Mutating a minibinder against an IclR helix-turn-helix protein

The target was the IclR helix-turn-helix domain-containing protein from Roseicitreum antarcticum.

Target sequence: MGMERDLGLDVLNPVERDIICALAEIAEGCKTAVRTEQLCAHELLSAVPASSLHRALRGLLTRGWISHPEGRKAGLFMLVR

Starting binder sequence: SNPLVRKINRLMDRLMEVLNEPDPDIEEVQDILDELMDNVLQFMKEKGLSDEAYKEILRLFDDILFADDYDDIAPARKLVKAIKKIIEEN

This is the structural model for those sequences.
């Protein structure tokens, strides 16, 4: 919880937080792009309807929490650091 | 006869109607795509389609939902064609 508050995660809804956590886990501290299907299959997100996941991804992109990798590949996401 | 197929077809028709307007309502397009995605994935689950089929259809949805703008209708036409093929084959 402290790490989430330090990064401003407390302003995110639960699905958005779970996306950030899943991205951080999959990337393991590297700037690794993660595919939508990897997020859908992740244990934190596997029960989330696809529409809810995609809506949360759009919100995170708009607010600059995540980005597409260089070369703009739809369906690929990485944490903005 | 299949209520899920009827709903999918209605959503695809509405998607194409909205995208063919001179200034498409972005939020309406996104809402339609979100609902369409849930119904298509449910249909594919009920028919037991493979994980690879799921990944391919999600990629087509992503090509529209995360595009820079919605002026190019080609990705939506490709998605509709793929969904129609899935329904026809299952």
């Amino acid at each position: 919880m402290g790490m989430e508050r330090d990064l401003g995660l407390d302003v995110l809804n639960p699905v958005e937080r779970d996306i950030i956590c899943a991205l951080a886990e999959i990337a393991e501290g590297c700037k690794t792009a993660v595919r939508t299907e990897q997020l859908c299959a992740h244990e934190l997100l596997s029960a989330v309807p696809a529409s809810s996941l995609h809506r949360a991804l759009r919100g995170l992109l708009t607010r600059g929490w995540i980005s597409h990798p260089e070369g703009r590949k739809a369906g690929l996401f990485m944490l903005v650091r | 006869s299949n209520p899920l197929v009827r709903k999918i077809n209605r959503l695809m028709d509405r998607l194409m109607e909205v995208l063919n307007e001179p200034d498409p309502d972005i939020e309406e397009v996104q809402d339609i795509l979100d609902e369409l995605m849930d119904n298509v994935l449910q249909f594919m689950k009920e028919k037991g389609l493979s994980d690879e089929a799921y990944k391919e259809i999600l990629r087509l949805f992503d090509d529209i939902l995360f595009a820079d703008d919605y002026d190019d209708i080609a990705p939506a036409r490709k998605l509709v064609k793929a969904i129609k093929k899935i329904i026809e084959e299952n």

All structures and binding outcomes here were computed by a predictive model, and none was measured in an experiment.

The first mutant, Q30W in the binder's second helix, ranked worse than the starting design, which remained the baseline. Both glutamine and tryptophan lay against target R58. The larger ring found no new partner, though the contacts did not show why it cost something.

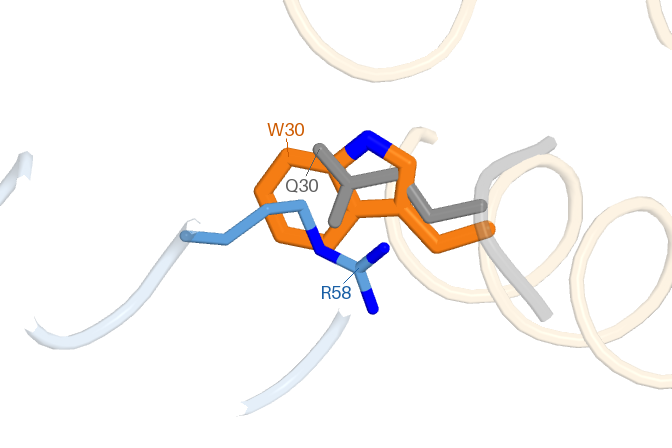
Binder mutation Q30W beside target R58, with the old side chain in gray, the new one in orange and the target in blue. In every panel, a dashed line is a polar contact in that particular model; the text follows the consensus of the predictions, so the two can differ.

Combining D34Y and D38F in helix 2 with L58R in helix 3 decreased predicted affinity sharply. Binder D34 had formed salt bridges with target R55 and R58, binder D38 had hydrogen bonded to the side chain and backbone of target S51, and binder L58 had rested on target E37. The mutant could not be placed reliably on the target. Losing well-matched carboxylates was a plausible cause, but no single mutation could be blamed.

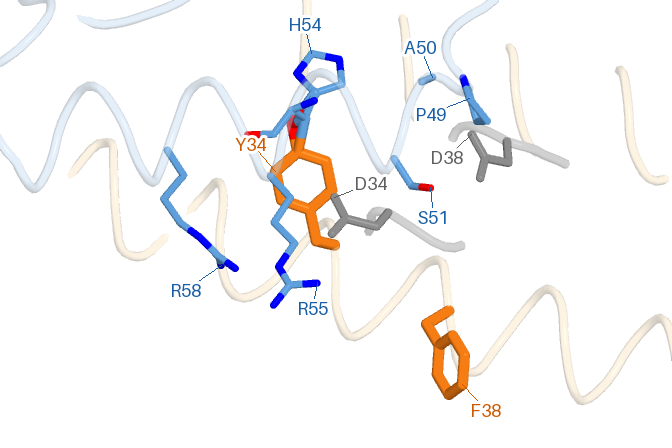
Binder mutations D34Y and D38F near target S51, R55 and R58.

K55V, in helix 3, was computed to be favorable and became the baseline. Valine leaned on target E37 as lysine had, and binder D38 gained a hydrogen bond to the backbone of target A50. The lysine had made no salt bridge with that glutamate, so its charge may have been dispensable.

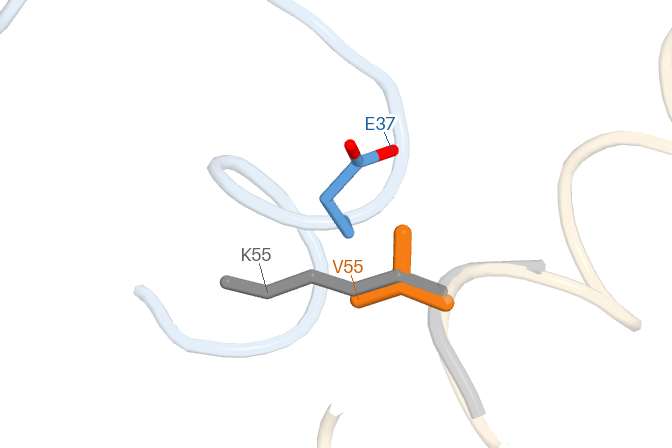
Binder mutation K55V next to target E37.

The mutant carrying D62E and D63R in helix 3, plus D68A in the following loop, ranked far worse. Binder D62 had hydrogen bonded to target T36 and H54 and sat against target G75, whereas binder D63 and D68 had only grazed target A74 and R72, respectively. No dependable model of the new complex emerged. The old contacts made position 62 the leading suspect, without isolating it.

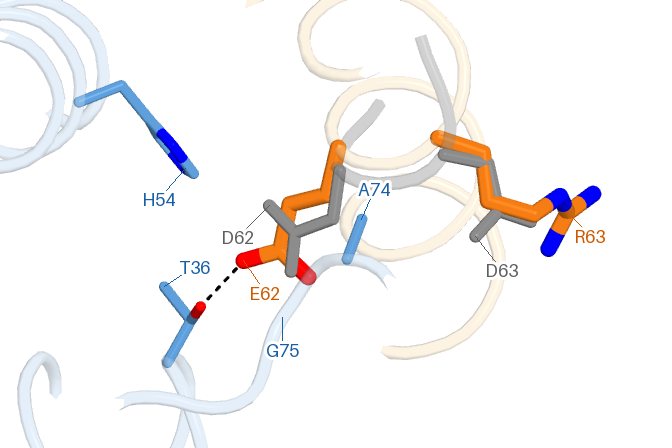
Binder mutations D62E and D63R with target T36, H54, A74 and G75.

The loop mutation D68E left the ranking about level and was not kept. Aspartate had brushed target R72, while glutamate held no lasting contact, suggesting that this touch contributed little.

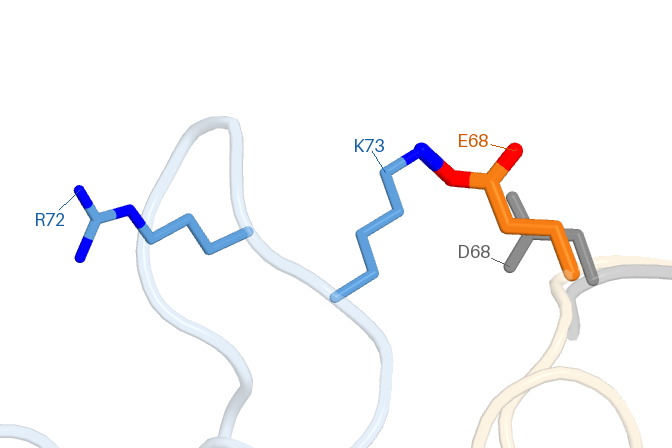
Binder mutation D68E near target R72 and K73.

Predicted affinity increased with V40T and L41F in helix 2 and D51Y in helix 3, and all three joined the baseline. Binder L41 had scarcely reached target A50, but phenylalanine settled against it. The new binder Y51 just touched target E37, where aspartate had made no contact, and binder position 40 stayed off the target. The hydrogen bond from binder D38 to the target A50 backbone disappeared. Better coverage of that small, nonpolar alanine was a reasonable explanation for the gain, although the mutations were not separated.

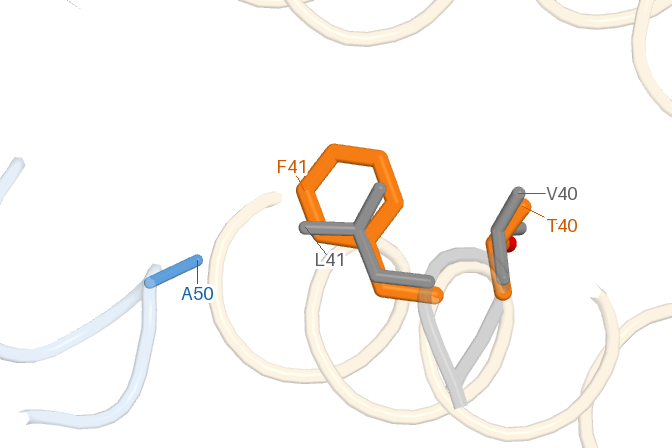
Binder mutations L41F and V40T with target A50.

Together, Y51F, L58A and R59K, all in helix 3, were computed to be strongly unfavorable. Binder F51 met target E37 more fully than tyrosine had, but alanine gave up most of the packing of binder L58 against target T36 and E37. Binder K59 lost the arginine's salt bridge to target E37 and its packing on target R35, yet stayed near the latter's positive charge. Binder F66 also parted from target A74. Thinner packing and uncompensated repulsion may both have contributed.

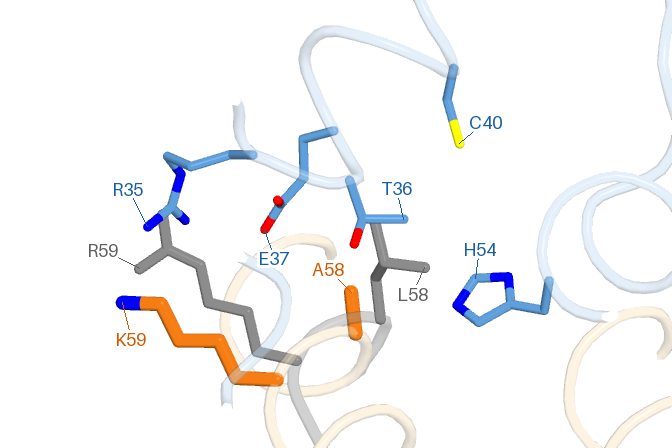
Binder mutations R59K and L58A near target R35, T36 and E37.

E21K, in a binder loop, made no appreciable difference to predicted affinity and was set aside. Neither residue engaged the target, which probably explains why reversing the charge was tolerated.

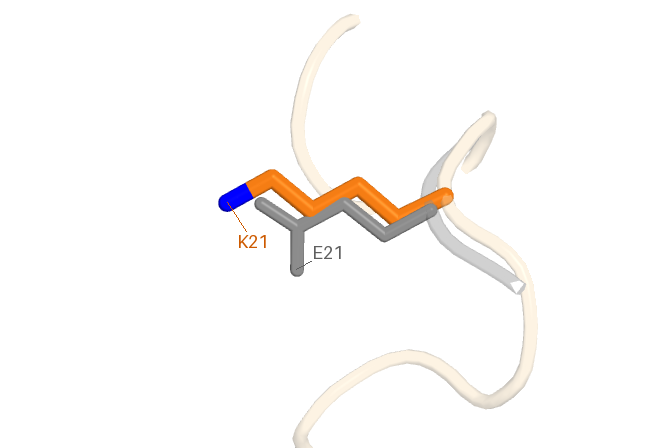
Binder mutation E21K, with no target residue close enough to draw.

L33A, in helix 2, ranked better and was carried forward. Neither leucine nor alanine had a stable contact with the target, and the only contact change was that binder F66 no longer lay against target A74. The contacts did not explain the gain; a shift in the binder's own packing was one possibility.

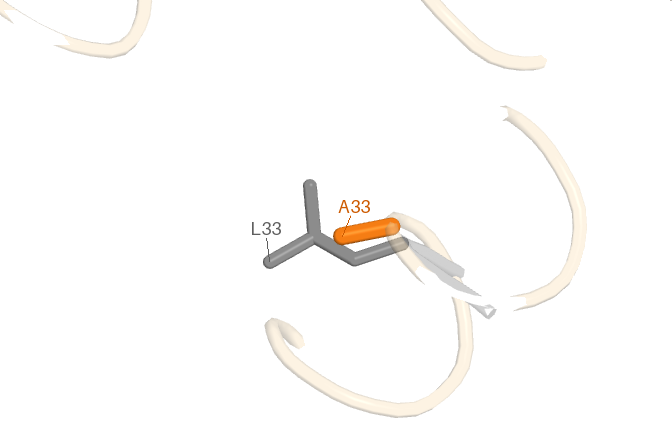
Binder mutation L33A, with no target residue in drawing range.

With L19A, in helix 1, the ranking was essentially unchanged, and the baseline stood. This position also lay off the interface before and after, so trimming such a leucine was no general recipe for improvement.

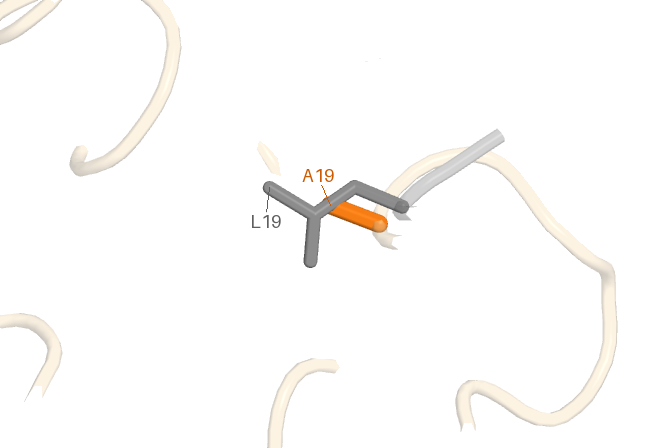
Binder mutation L19A, with no target residue near enough to show.

D63N, in helix 3, was computed to be neutral and was not adopted. Acid and amide alike only skimmed target A74, so the charge here appeared to matter little.

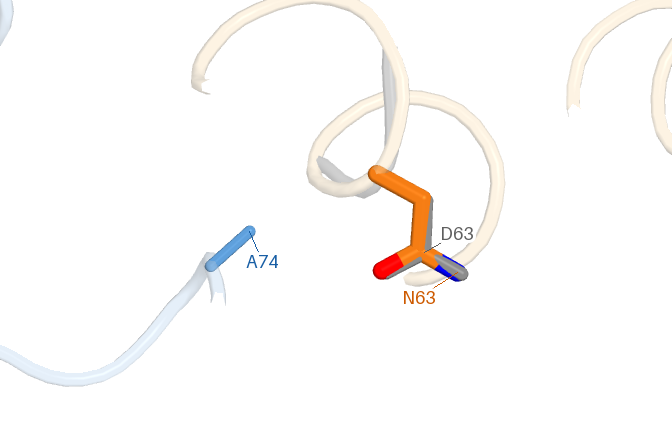
Binder mutation D63N beside target A74.

A mutant joining D38N in helix 2 with L58F and F66M in helix 3 showed a large decrease in predicted affinity. Binder N38 lost the aspartate's hydrogen bonds to target S51, and binder F58 left target E37 for C40 and H54 while keeping T36. Binder F66 had nestled among target H54, L57, R58, L61, H68 and F77; methionine reached only target H54, A74 and F77. Target R58 gained a hydrogen bond involving the backbone at binder L65 but lost its packing with binder Q30 and its salt bridge with binder D34. Binder D62 also came near the like-charged target E37. The damage was too widespread to assign to one mutation.

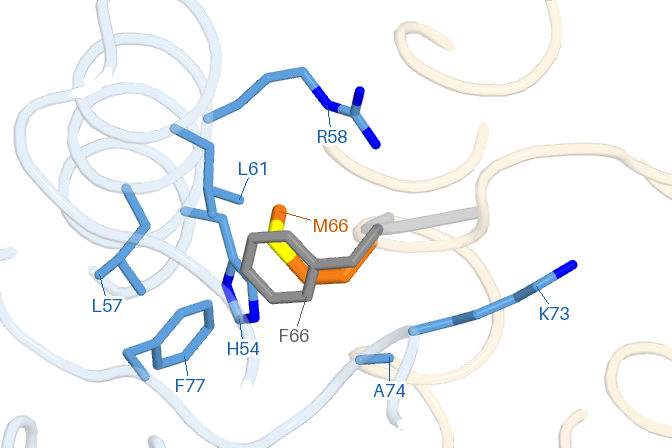
Binder mutation F66M among target H54, L57, R58, L61, A74 and F77.

M37L, in helix 2, ranked below the baseline. Both side chains rested on target A50 and H54, so the contacts offered no explanation. Unbranched, flexible methionine may simply have fitted that surface more closely.

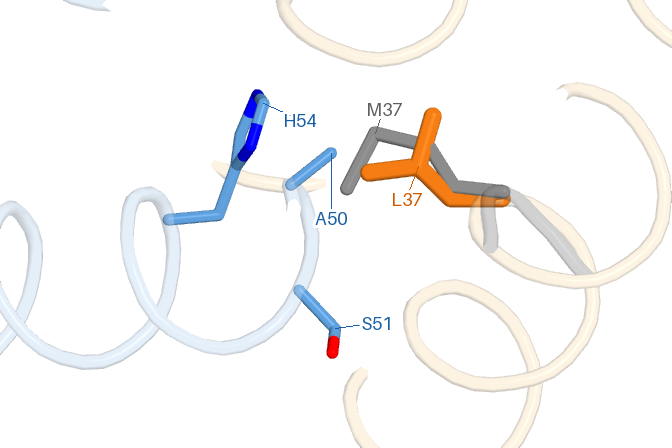
Binder mutation M37L with target A50, S51 and H54.

The helix 3 mutation D62Q was computed to be unfavorable. Glutamine preserved the hydrogen bonds to target T36 and H54 but lost the contact with target G75. Nearby, binder L58 no longer packed against target E37, nor binder R59 against target R35. This suggested that the site suited aspartate's short reach or its charge, beyond hydrogen bonding alone.

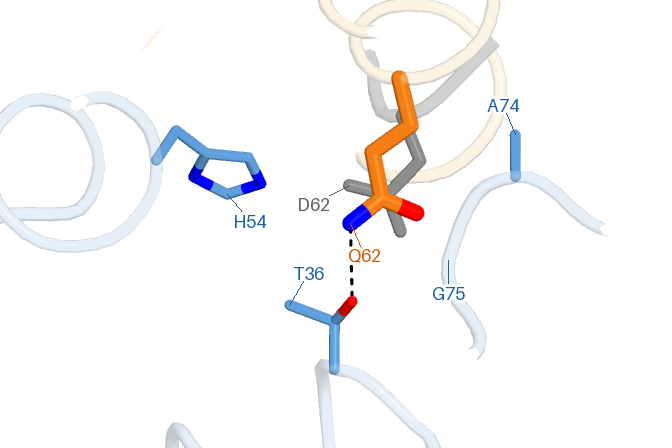
Binder mutation D62Q near target T36, H54 and G75.

On its own, L58R decreased predicted affinity. Arginine retained leucine's contacts with target T36 and E37 and added target C40, but formed no salt bridge. Meanwhile, binder D62 lost its packing on target T36 and approached the negative charge of target E37. The longer side chain may have disturbed its neighbor on helix 3.

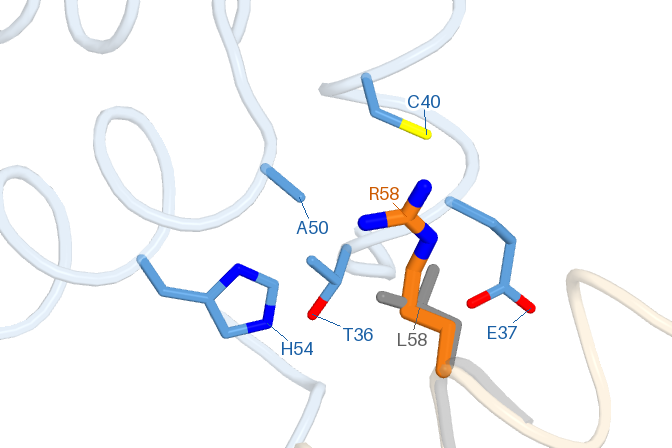
Binder mutation L58R beside target T36, E37 and C40.

I26K and Q42A in helix 2, combined with the reversion V55K, ranked about even with the baseline and were dropped. Binder positions 26 and 42 were clear of the target in both forms. Lysine took over valine's contact with target E37, and binder R59 stopped packing against target R35. Valine's earlier advantage may have depended on its surroundings, or the accompanying mutations may have offset its loss.

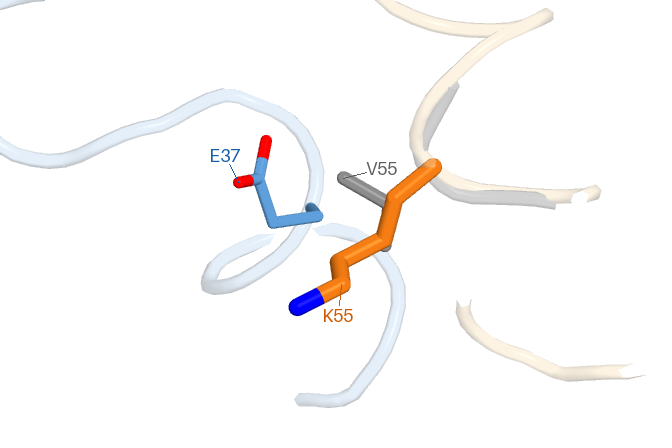
Binder mutation V55K next to target E37.

R59N left predicted affinity much as it was, and the baseline kept arginine. That arginine had formed a salt bridge with target E37 while lying against the positively charged target R35; asparagine merely grazed the glutamate. An attraction and a repulsion were removed together and may have roughly cancelled.

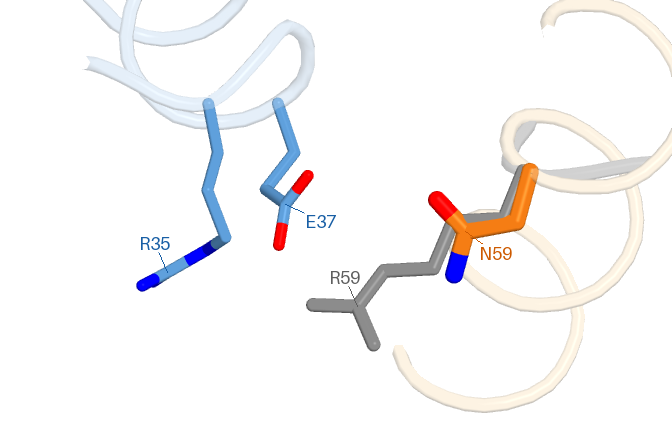
Binder mutation R59N with target R35 and E37.

The helix 3 combination Y51K, D63Y and F66L ranked worse. Binder K51 lost tyrosine's light touch on target E37, while binder Y63 made fuller contact with target A74 than aspartate had. Binder L66 held on to target H54 and F77 but fell short of target L57, R58, L61 and H68. An underfilled pocket was the likeliest reason, although position 66 was not changed alone.

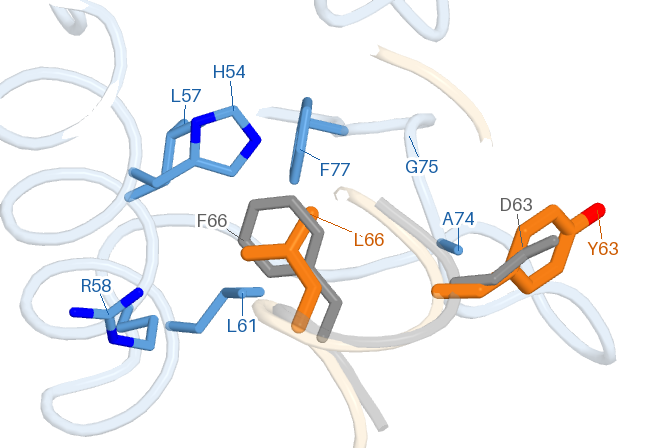
Binder mutations F66L and D63Y among target H54, L57, L61, A74 and F77.

D38Y, in helix 2, was computed to be highly unfavorable. Tyrosine only brushed target P49 and S51, giving up aspartate's hydrogen bonds to the serine and its backbone. New packing of binder M37 on target S51 and binder D68 on target R72 did not compensate, and binder D62 drew close to the like-charged target E37. A compact carboxylate often suits the exposed backbone at the start of a helix, which may be why this target site preferred it.

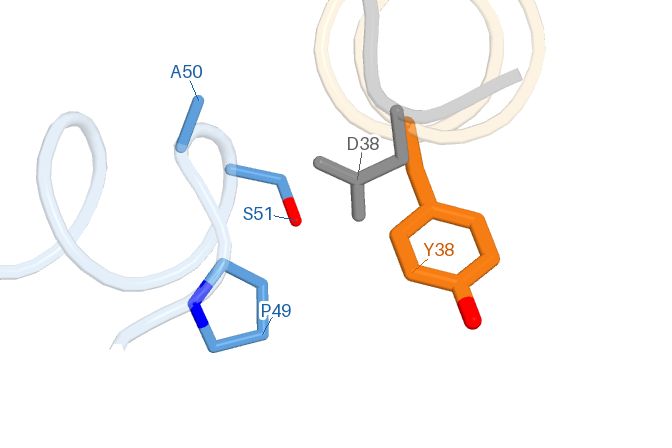
Binder mutation D38Y beside target P49, A50 and S51.

The best design overall carried L33A, V40T, L41F, D51Y and K55V. It ranked far better than the start, and its interface was predicted with confidence.

Final binder sequence: SNPLVRKINRLMDRLMEVLNEPDPDIEEVQDIADELMDNTFQFMKEKGLSYEAYVEILRLFDDILFADDYDDIAPARKLVKAIKKIIEEN

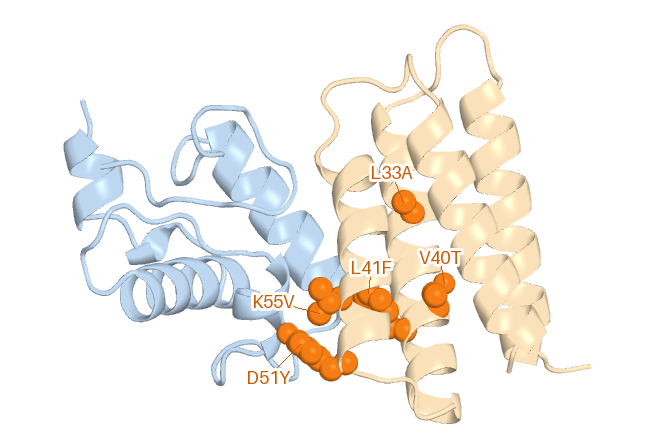
The final complex, with the target in pale blue, the binder in pale orange and side chains that differ from the start as orange spheres.

The predictions favored a binder that presented short acidic side chains from helices 2 and 3: D38 for target S51, D62 for target T36 and H54, and D34 for target R55 and R58. Among the binder's nonpolar residues, they favored aromatic F66 in the pocket around target H54, L57, L61 and F77, flexible M37 over target A50 and H54, and medium-sized L58 against target T36 and E37. Binder F41 on target A50, V55 on target E37, Q30 on target R58 and the untested L65 on target H54 extended this surface. Support for binder D34, F41 and F66 came only from contacts and combined mutants. Away from the interface, alanine was preferred to leucine at binder position 33.

The predictions argued against tryptophan at binder position 30, leucine at 37, an aromatic ring at 38, arginine at 58 and glutamine at 62. Every mutant that replaced binder D38, L58, D62 or F66 ranked lower, so the favored approach was to preserve that core and vary the positions around it.